Side-chain swaps in a nanobody against a Streptomyces DUF5753 protein

A tyrosine on one of the target's helices stood at the centre of this binding site, ringed by nanobody side chains. The target was a DUF5753 domain-containing protein from Streptomyces. All structures and binding effects described here came from computation, not experiment.

Target sequence: MQQGTHHFVLTLQQQTPGGAIALATFANGCTPQPGQTRADVYADLLEAVTYQDPALKGANVIFFALERNEL

Starting nanobody: QLQLVESGGGLVQAGGSLRLSCTASGSTNNMGWFRQGPGKEREFVAVINSDNGDTYYVDSVKGRFTISRDNAKNTLYLQMNSLKSEDTAVYYCAALRLTGFDFSLYWGKGTRVTVSS

The predicted pose of the binder on its target:
């Protein structure tokens, strides 16, 4: 079973047109490439989640976790 | 490994049109286009949602560019009308792949578009 070498959680926050606060959380396995820093992975994941949901472009990142899958 | 092959770039006069194509070698989630102009950072252009077909464009191309996908051919298109010199860039096809262990954008090699005045 493949689950990636790492797991991430990324939560974005934005204000809706009615003034309410909306949150979107993405959680998934991932496999950083050799030589990538945490900052590199963050940038890649943020681009990918906003590509999946373009309405989130420009939203505030309020949470980011990146951990190895092995406990 | 997912592979993306772009075509359709070239030299065109301002006000002209071009149609870019991108063929994917396997299943993808959302597909779309980025571009990188000379001396500039790569920027988002357009994306089409794989599930419902909804589209999203950067403001500078709205009304001029149309993204579409032919699912039977696994091919993404970008129709570019009313081209301007600032549209000069290498255009990259990008596809999201979402699995239990992969949450990544995959990129083509790019196709060059040059808009002359």
């Amino acid at each position: 079973m493949q689950q990636g070498t790492h797991h991430f959680v990324l939560t974005l926050q934005q204000q809706t047109p009615g003034g309410a606060i909306a949150l979107a959380t993405f959680a998934n396995g991932c496999t950083p490439q050799p030589g990538q820093t945490r900052a590199d992975v963050y940038a890649d994941l943020l681009e990918a989640v906003t590509y999946q949901d373009p309405a989130l472009k420009g939203a505030n990142v309020i949470f980011f976790a990146l951990e190895r899958n092995e406990l | 490994q997912l592979q993306l092959v772009e075509s359709g770039g070239g030299l065109v006069q301002a006000g002209g049109s071009l149609r870019l194509s991108c063929t994917a070698s396997g299943s993808t989630n959302n597909m779309g286009w980025f571009r990188q102009g000379p001396g500039k950072e790569r920027e988002f252009v357009a994306v089409i949602n794989s599930d419902n077909g909804d589209t999203y464009y950067v403001d500078s191309v709205k009304g001029r560019f149309t993204i579409s996908r032919d699912n039977a051919k696994n091919t993404l298109y970008l129709q570019m009308n009313s081209l301007k010199s600032e549209d000069t860039a290498v255009y990259y096809c990008a596809a999201l792949r979402l699995t239990g262990f992969d949450f990544s954008l995959y990129w083509g090699k790019g196709t060059r578009v040059t808009v002359s005045s």

Numbering runs sequentially along each chain, not by an antibody scheme. That tyrosine, target Y51, lay against binder N30, F34, F44, V47, A94, L96 and L105. Binder Y56 covered target P54 and K57, while F103, in the binder's long third loop, reached between the helix and the target's strands. Each step made one swap in the baseline, the best design up to that point.

In silico, Y56->L lowered affinity for the target, and the baseline stayed. The binder's tyrosine had offered a broad ring to target P54 and K57, and aromatic rings often pair well with proline. The leucine variant could not be placed reliably, so blaming the lost ring is only an inference.

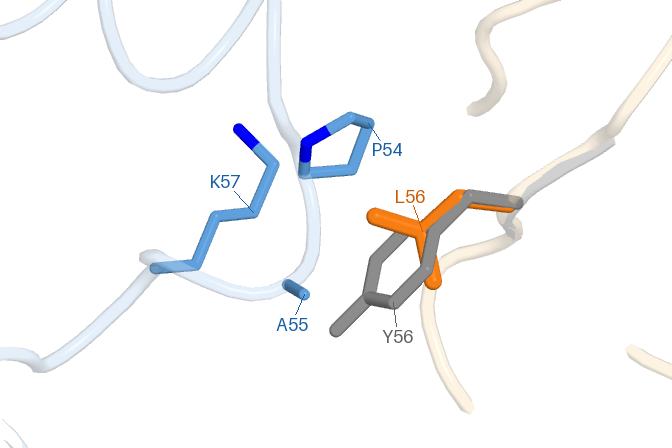
Y56->L, laid onto the earlier pose, with the old side chain gray, the new one orange and target P54, A55 and K57 blue. The close-ups each come from a single predicted structure, whose polar contacts are dashed; the text counts only contacts that most of the models share.

The predicted change in binding for G100->P was an increase, and the swap entered the baseline. Glycine had only grazed target N28 and G29. With proline, the binder's main chain formed a hydrogen bond to that of target G29, although binder F103 lost contact with target F26. Proline restricts backbone motion and may have held the loop in a shape suited to the target's strand.

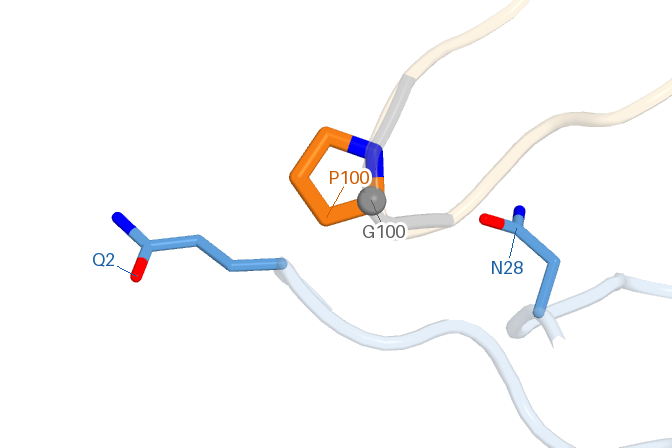
G100->P beside target Q2 and N28.

With L98->V, computed affinity went sharply up, and valine was carried forward alongside P100. Both side chains merely brushed target N28 and Q52, but binder L96 gained packing against target A48. The smaller, beta-branched valine may have helped the loop settle against the helix, though the contacts hardly explain so large a gain.

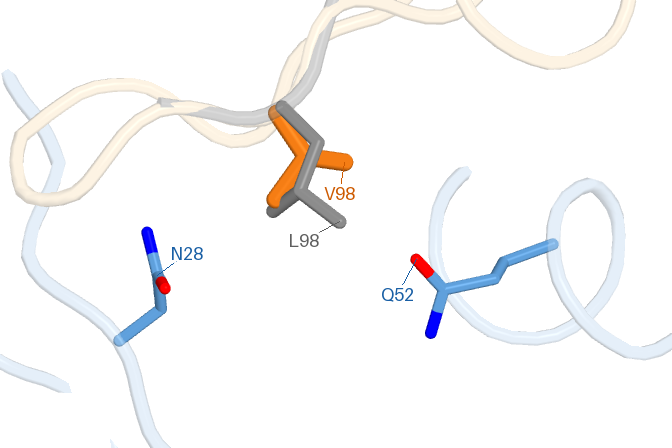
L98->V beside target N28 and Q52.

Modelled engagement of the target by the F101->I variant waned, so phenylalanine stayed. Isoleucine kept the ring's contacts with target Q2 and Q3, added target G4 and made a hydrogen bond from its backbone to target T31. Binder W107 also gained contact with target E47. These additions do not explain the decline, and they show that more contacts need not make a better design.

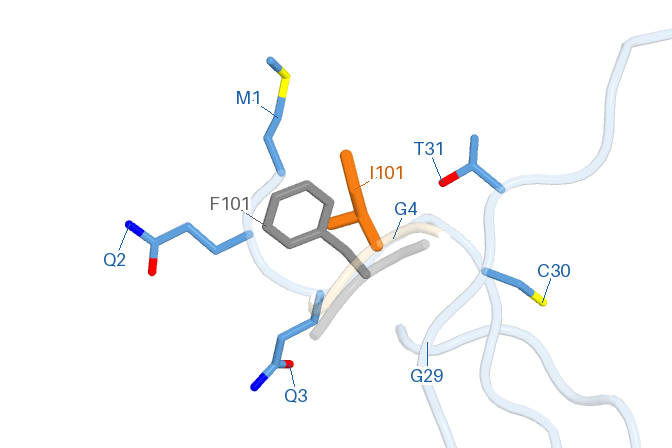
F101->I among target Q2, Q3, G4, G29, C30 and T31.

All told, the M31->F variant was predicted to bind more weakly, and it was set aside. Neither side chain made much contact with target Y51, but binder V47 lost its packing on target P54. The bulky ring may have acted indirectly, by disturbing the nanobody's own structure.

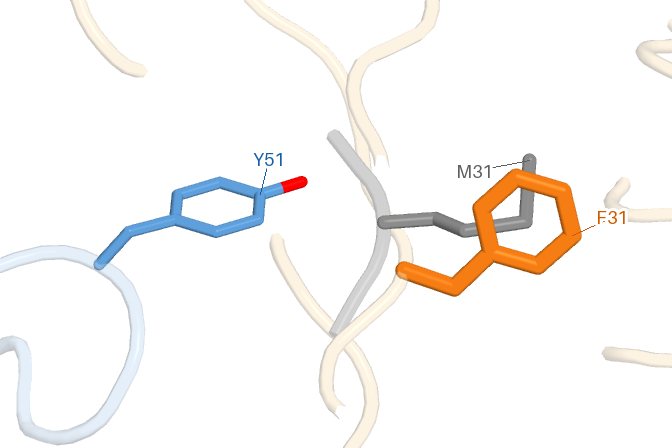
M31->F near target Y51.

For Y56->N, the computed call was far worse, and tyrosine remained. Where the ring had rested on target P54 and K57, asparagine found no lasting contact. Binder N30 also lost its packing on target Y51 and its hydrogen bonds to the backbone of target Y51 and Q52. As with leucine, removing the ring seemed costly, and a short polar replacement apparently loosened the grip on the helix more widely.

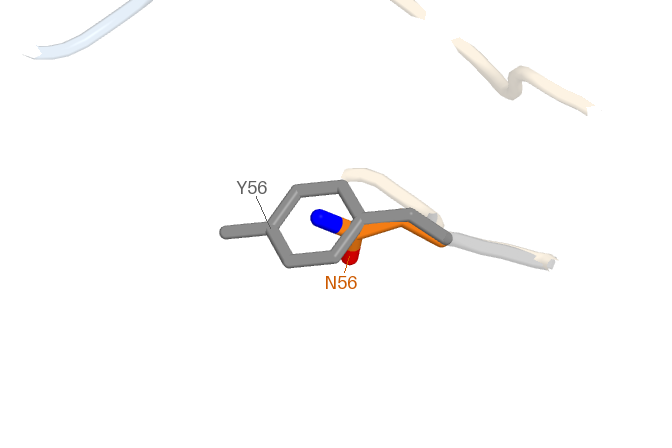
Y56->N, with the old binder laid onto the new pose and no target residue close enough to draw.

In silico, V47->M reduced affinity for the target and was not kept. Methionine touched target Y51 and P54 just as valine had. However, binder F34 came away from target E47, and binder F44 from target Y51 and K57. The longer side chain probably kept its own contacts at its neighbours' expense.

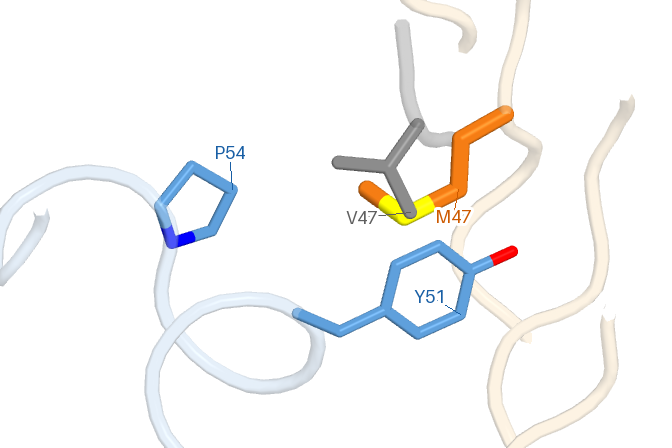
V47->M beside target Y51 and P54.

The predicted change in binding for V47->Y was a large decrease, leaving the baseline as it was. Tyrosine retained the packing on target Y51 and P54 and added hydrogen bonds to the backbone of target Y51 and Q52, while binder A94 gained contact with target Y51. Against this, target Y51 lost its hydrogen bond from binder N30 and its packing with binder F44, and target E47 lost binder F34. The new bonds apparently could not repay the crowding.

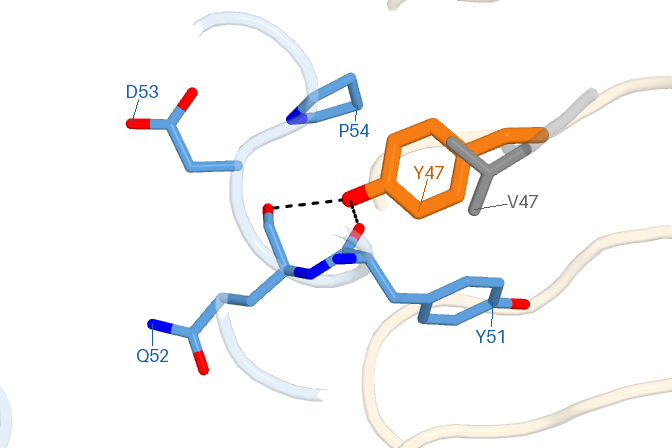
V47->Y beside target Y51, Q52, D53 and P54.

With A95->Y, computed affinity stayed roughly flat, and alanine was retained. Either residue only skimmed target Y51. Binder N30 now bonded to that tyrosine through its own backbone, giving up its earlier bond and packing there, and binder F101 traded target Q2 for G4. The extra bulk seemed to rearrange contacts without net benefit.

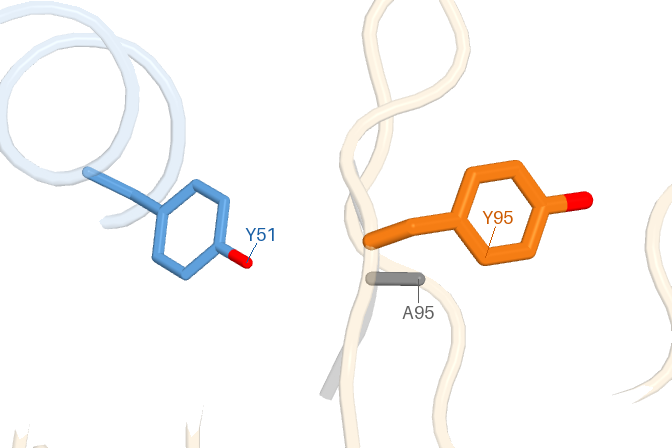
A95->Y near target Y51.

Modelled engagement by the Y56->F variant persisted about unchanged, and the baseline kept tyrosine. Phenylalanine lay against the same target residues, P54 and K57. Taken with the leucine and asparagine results, this step suggested that the aromatic ring did the work and the hydroxyl was dispensable.

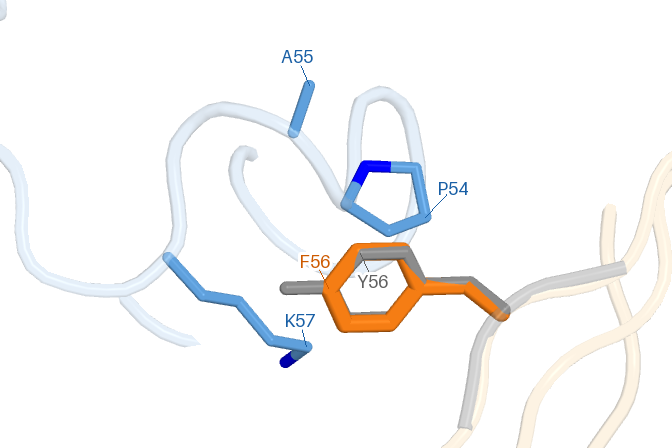
Y56->F beside target P54, A55 and K57.

All told, the V47->G variant was expected to bind far more weakly, and it was dropped. Glycine lost valine's contact with target P54 and scarcely reached target Y51. The nanobody shifted, and binder N30 and G32 lost their hydrogen bonds to the helix. New contacts from binder F101 to target G4, and from binder F103 to target G29 and L45, did not compensate. Position 47 thus appeared sensitive to too little volume as well as too much.

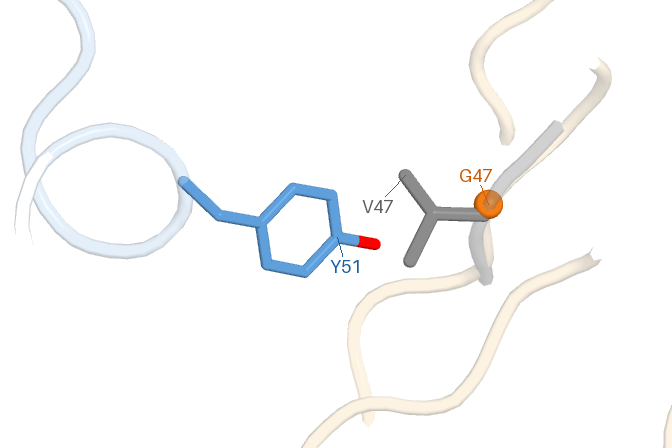
V47->G near target Y51, with the old binder laid onto the new pose.

For F103->E, the computed verdict was much worse, so phenylalanine stayed. Its ring had spanned target F8 and N28 on the strands and A48, V49 and Q52 on the helix. Glutamate kept only the strand side and formed a main-chain hydrogen bond with target G29, while binder P100 lost its own. Binder L96 also left target Y51, and new hydrogen bonds from binder F101 and D102 brought no rescue. A charged group was probably ill suited to this largely nonpolar pocket.

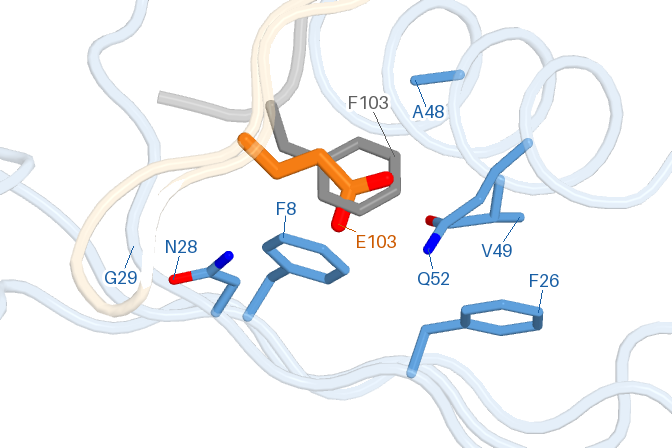
F103->E among target F8, F26, N28, G29, A48, V49 and Q52.

In silico, F103->L greatly lowered affinity and was not adopted. No dependable arrangement of the complex emerged, so leucine's contacts were unknown. Phenylalanine had bridged helix and strands, and the result suggested that hydrophobicity alone, without the ring's reach and flat shape, was not enough.

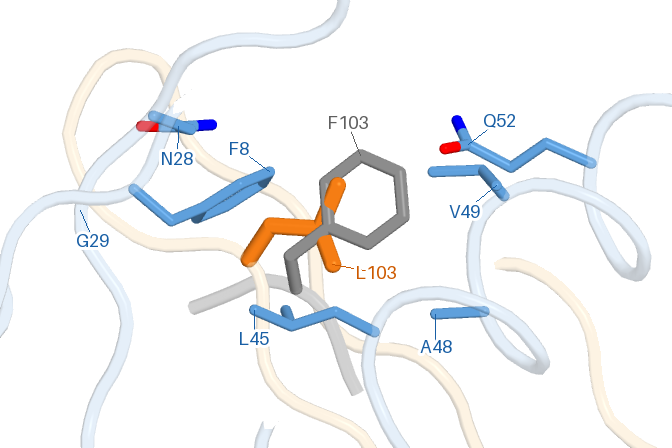
F103->L among target F8, N28, G29, L45, A48, V49 and Q52.

The predicted change in binding for L96->S was a steep decrease, and leucine remained. It had lain along target A48, Y51 and Q52, whereas the serine variant gave no trustworthy placement. A small polar side chain presumably could not cover that face of the helix.

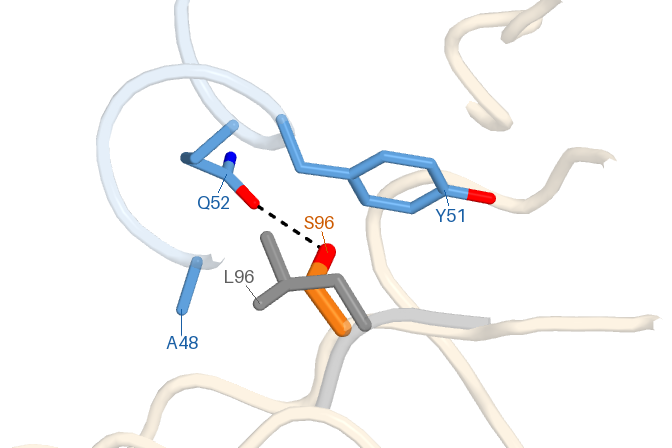
L96->S beside target A48, Y51 and Q52.

With V47->F, computed affinity went far down, and the baseline held. The ring touched target Y51 but lost valine's contact with target P54. Binder F44 parted from target Y51 and K57, and binder N30 lost its bond to the backbone of target Y51. Every larger residue tried here had separated binder F44 from the central tyrosine, which pointed to a tight space.

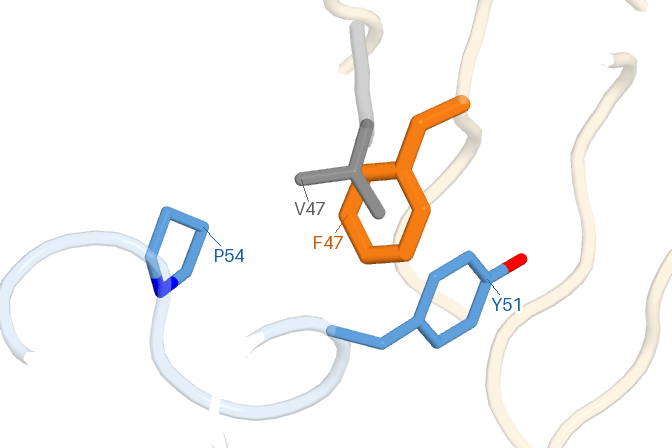
V47->F beside target Y51 and P54.

Modelled engagement by the F103->Y variant remained about the same, and phenylalanine was retained. Tyrosine kept the packing on target F8, N28, A48 and V49, added target L45, and met target Q52 through a hydrogen bond. Set against glutamate and leucine, this suggested a pocket that favored an aromatic ring and merely tolerated the hydroxyl.

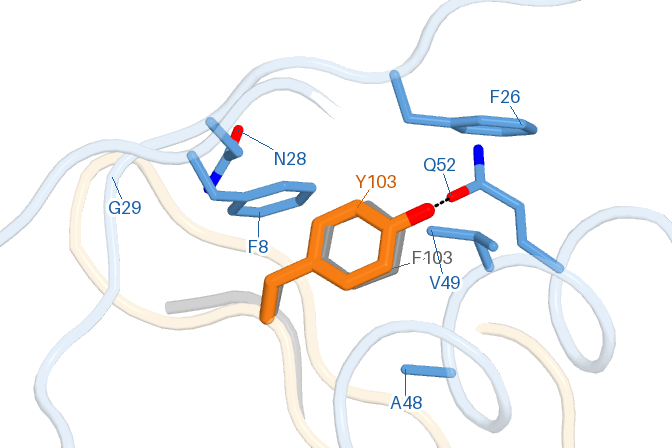
F103->Y among target F8, F26, N28, G29, A48, V49 and Q52.

The best design overall carried G100->P and L98->V. It was predicted to bind far better than the start, with moderate confidence in the modelled interface.

Final nanobody: QLQLVESGGGLVQAGGSLRLSCTASGSTNNMGWFRQGPGKEREFVAVINSDNGDTYYVDSVKGRFTISRDNAKNTLYLQMNSLKSEDTAVYYCAALRVTPFDFSLYWGKGTRVTVSS

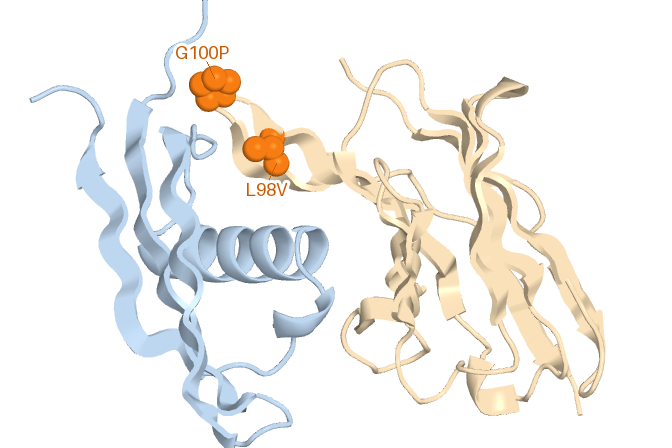
The final complex, with the target pale blue, the binder pale orange and the changed side chains, V98 and P100, as orange spheres.

The predictions favored a binder that enclosed target Y51 closely, with hydrogen bonds from binder N30 and the backbones of G32 and A94, and packing from binder F34, F44, V47, L96 and L105. They favored phenylalanine or tyrosine at binder position 56, over target P54 and K57, and again at 103, between helix and strands. Elsewhere in the binder, they preferred a compact valine at 47, leucine over serine at 96, phenylalanine over isoleucine at 101, and V98 and P100, which probably shaped the loop. The swaps to avoid, by these predictions, were those that enlarged or emptied position 47, removed the ring at 56 or 103, put a bulky ring at 31, or placed small polar or charged groups where nonpolar side chains covered the helix.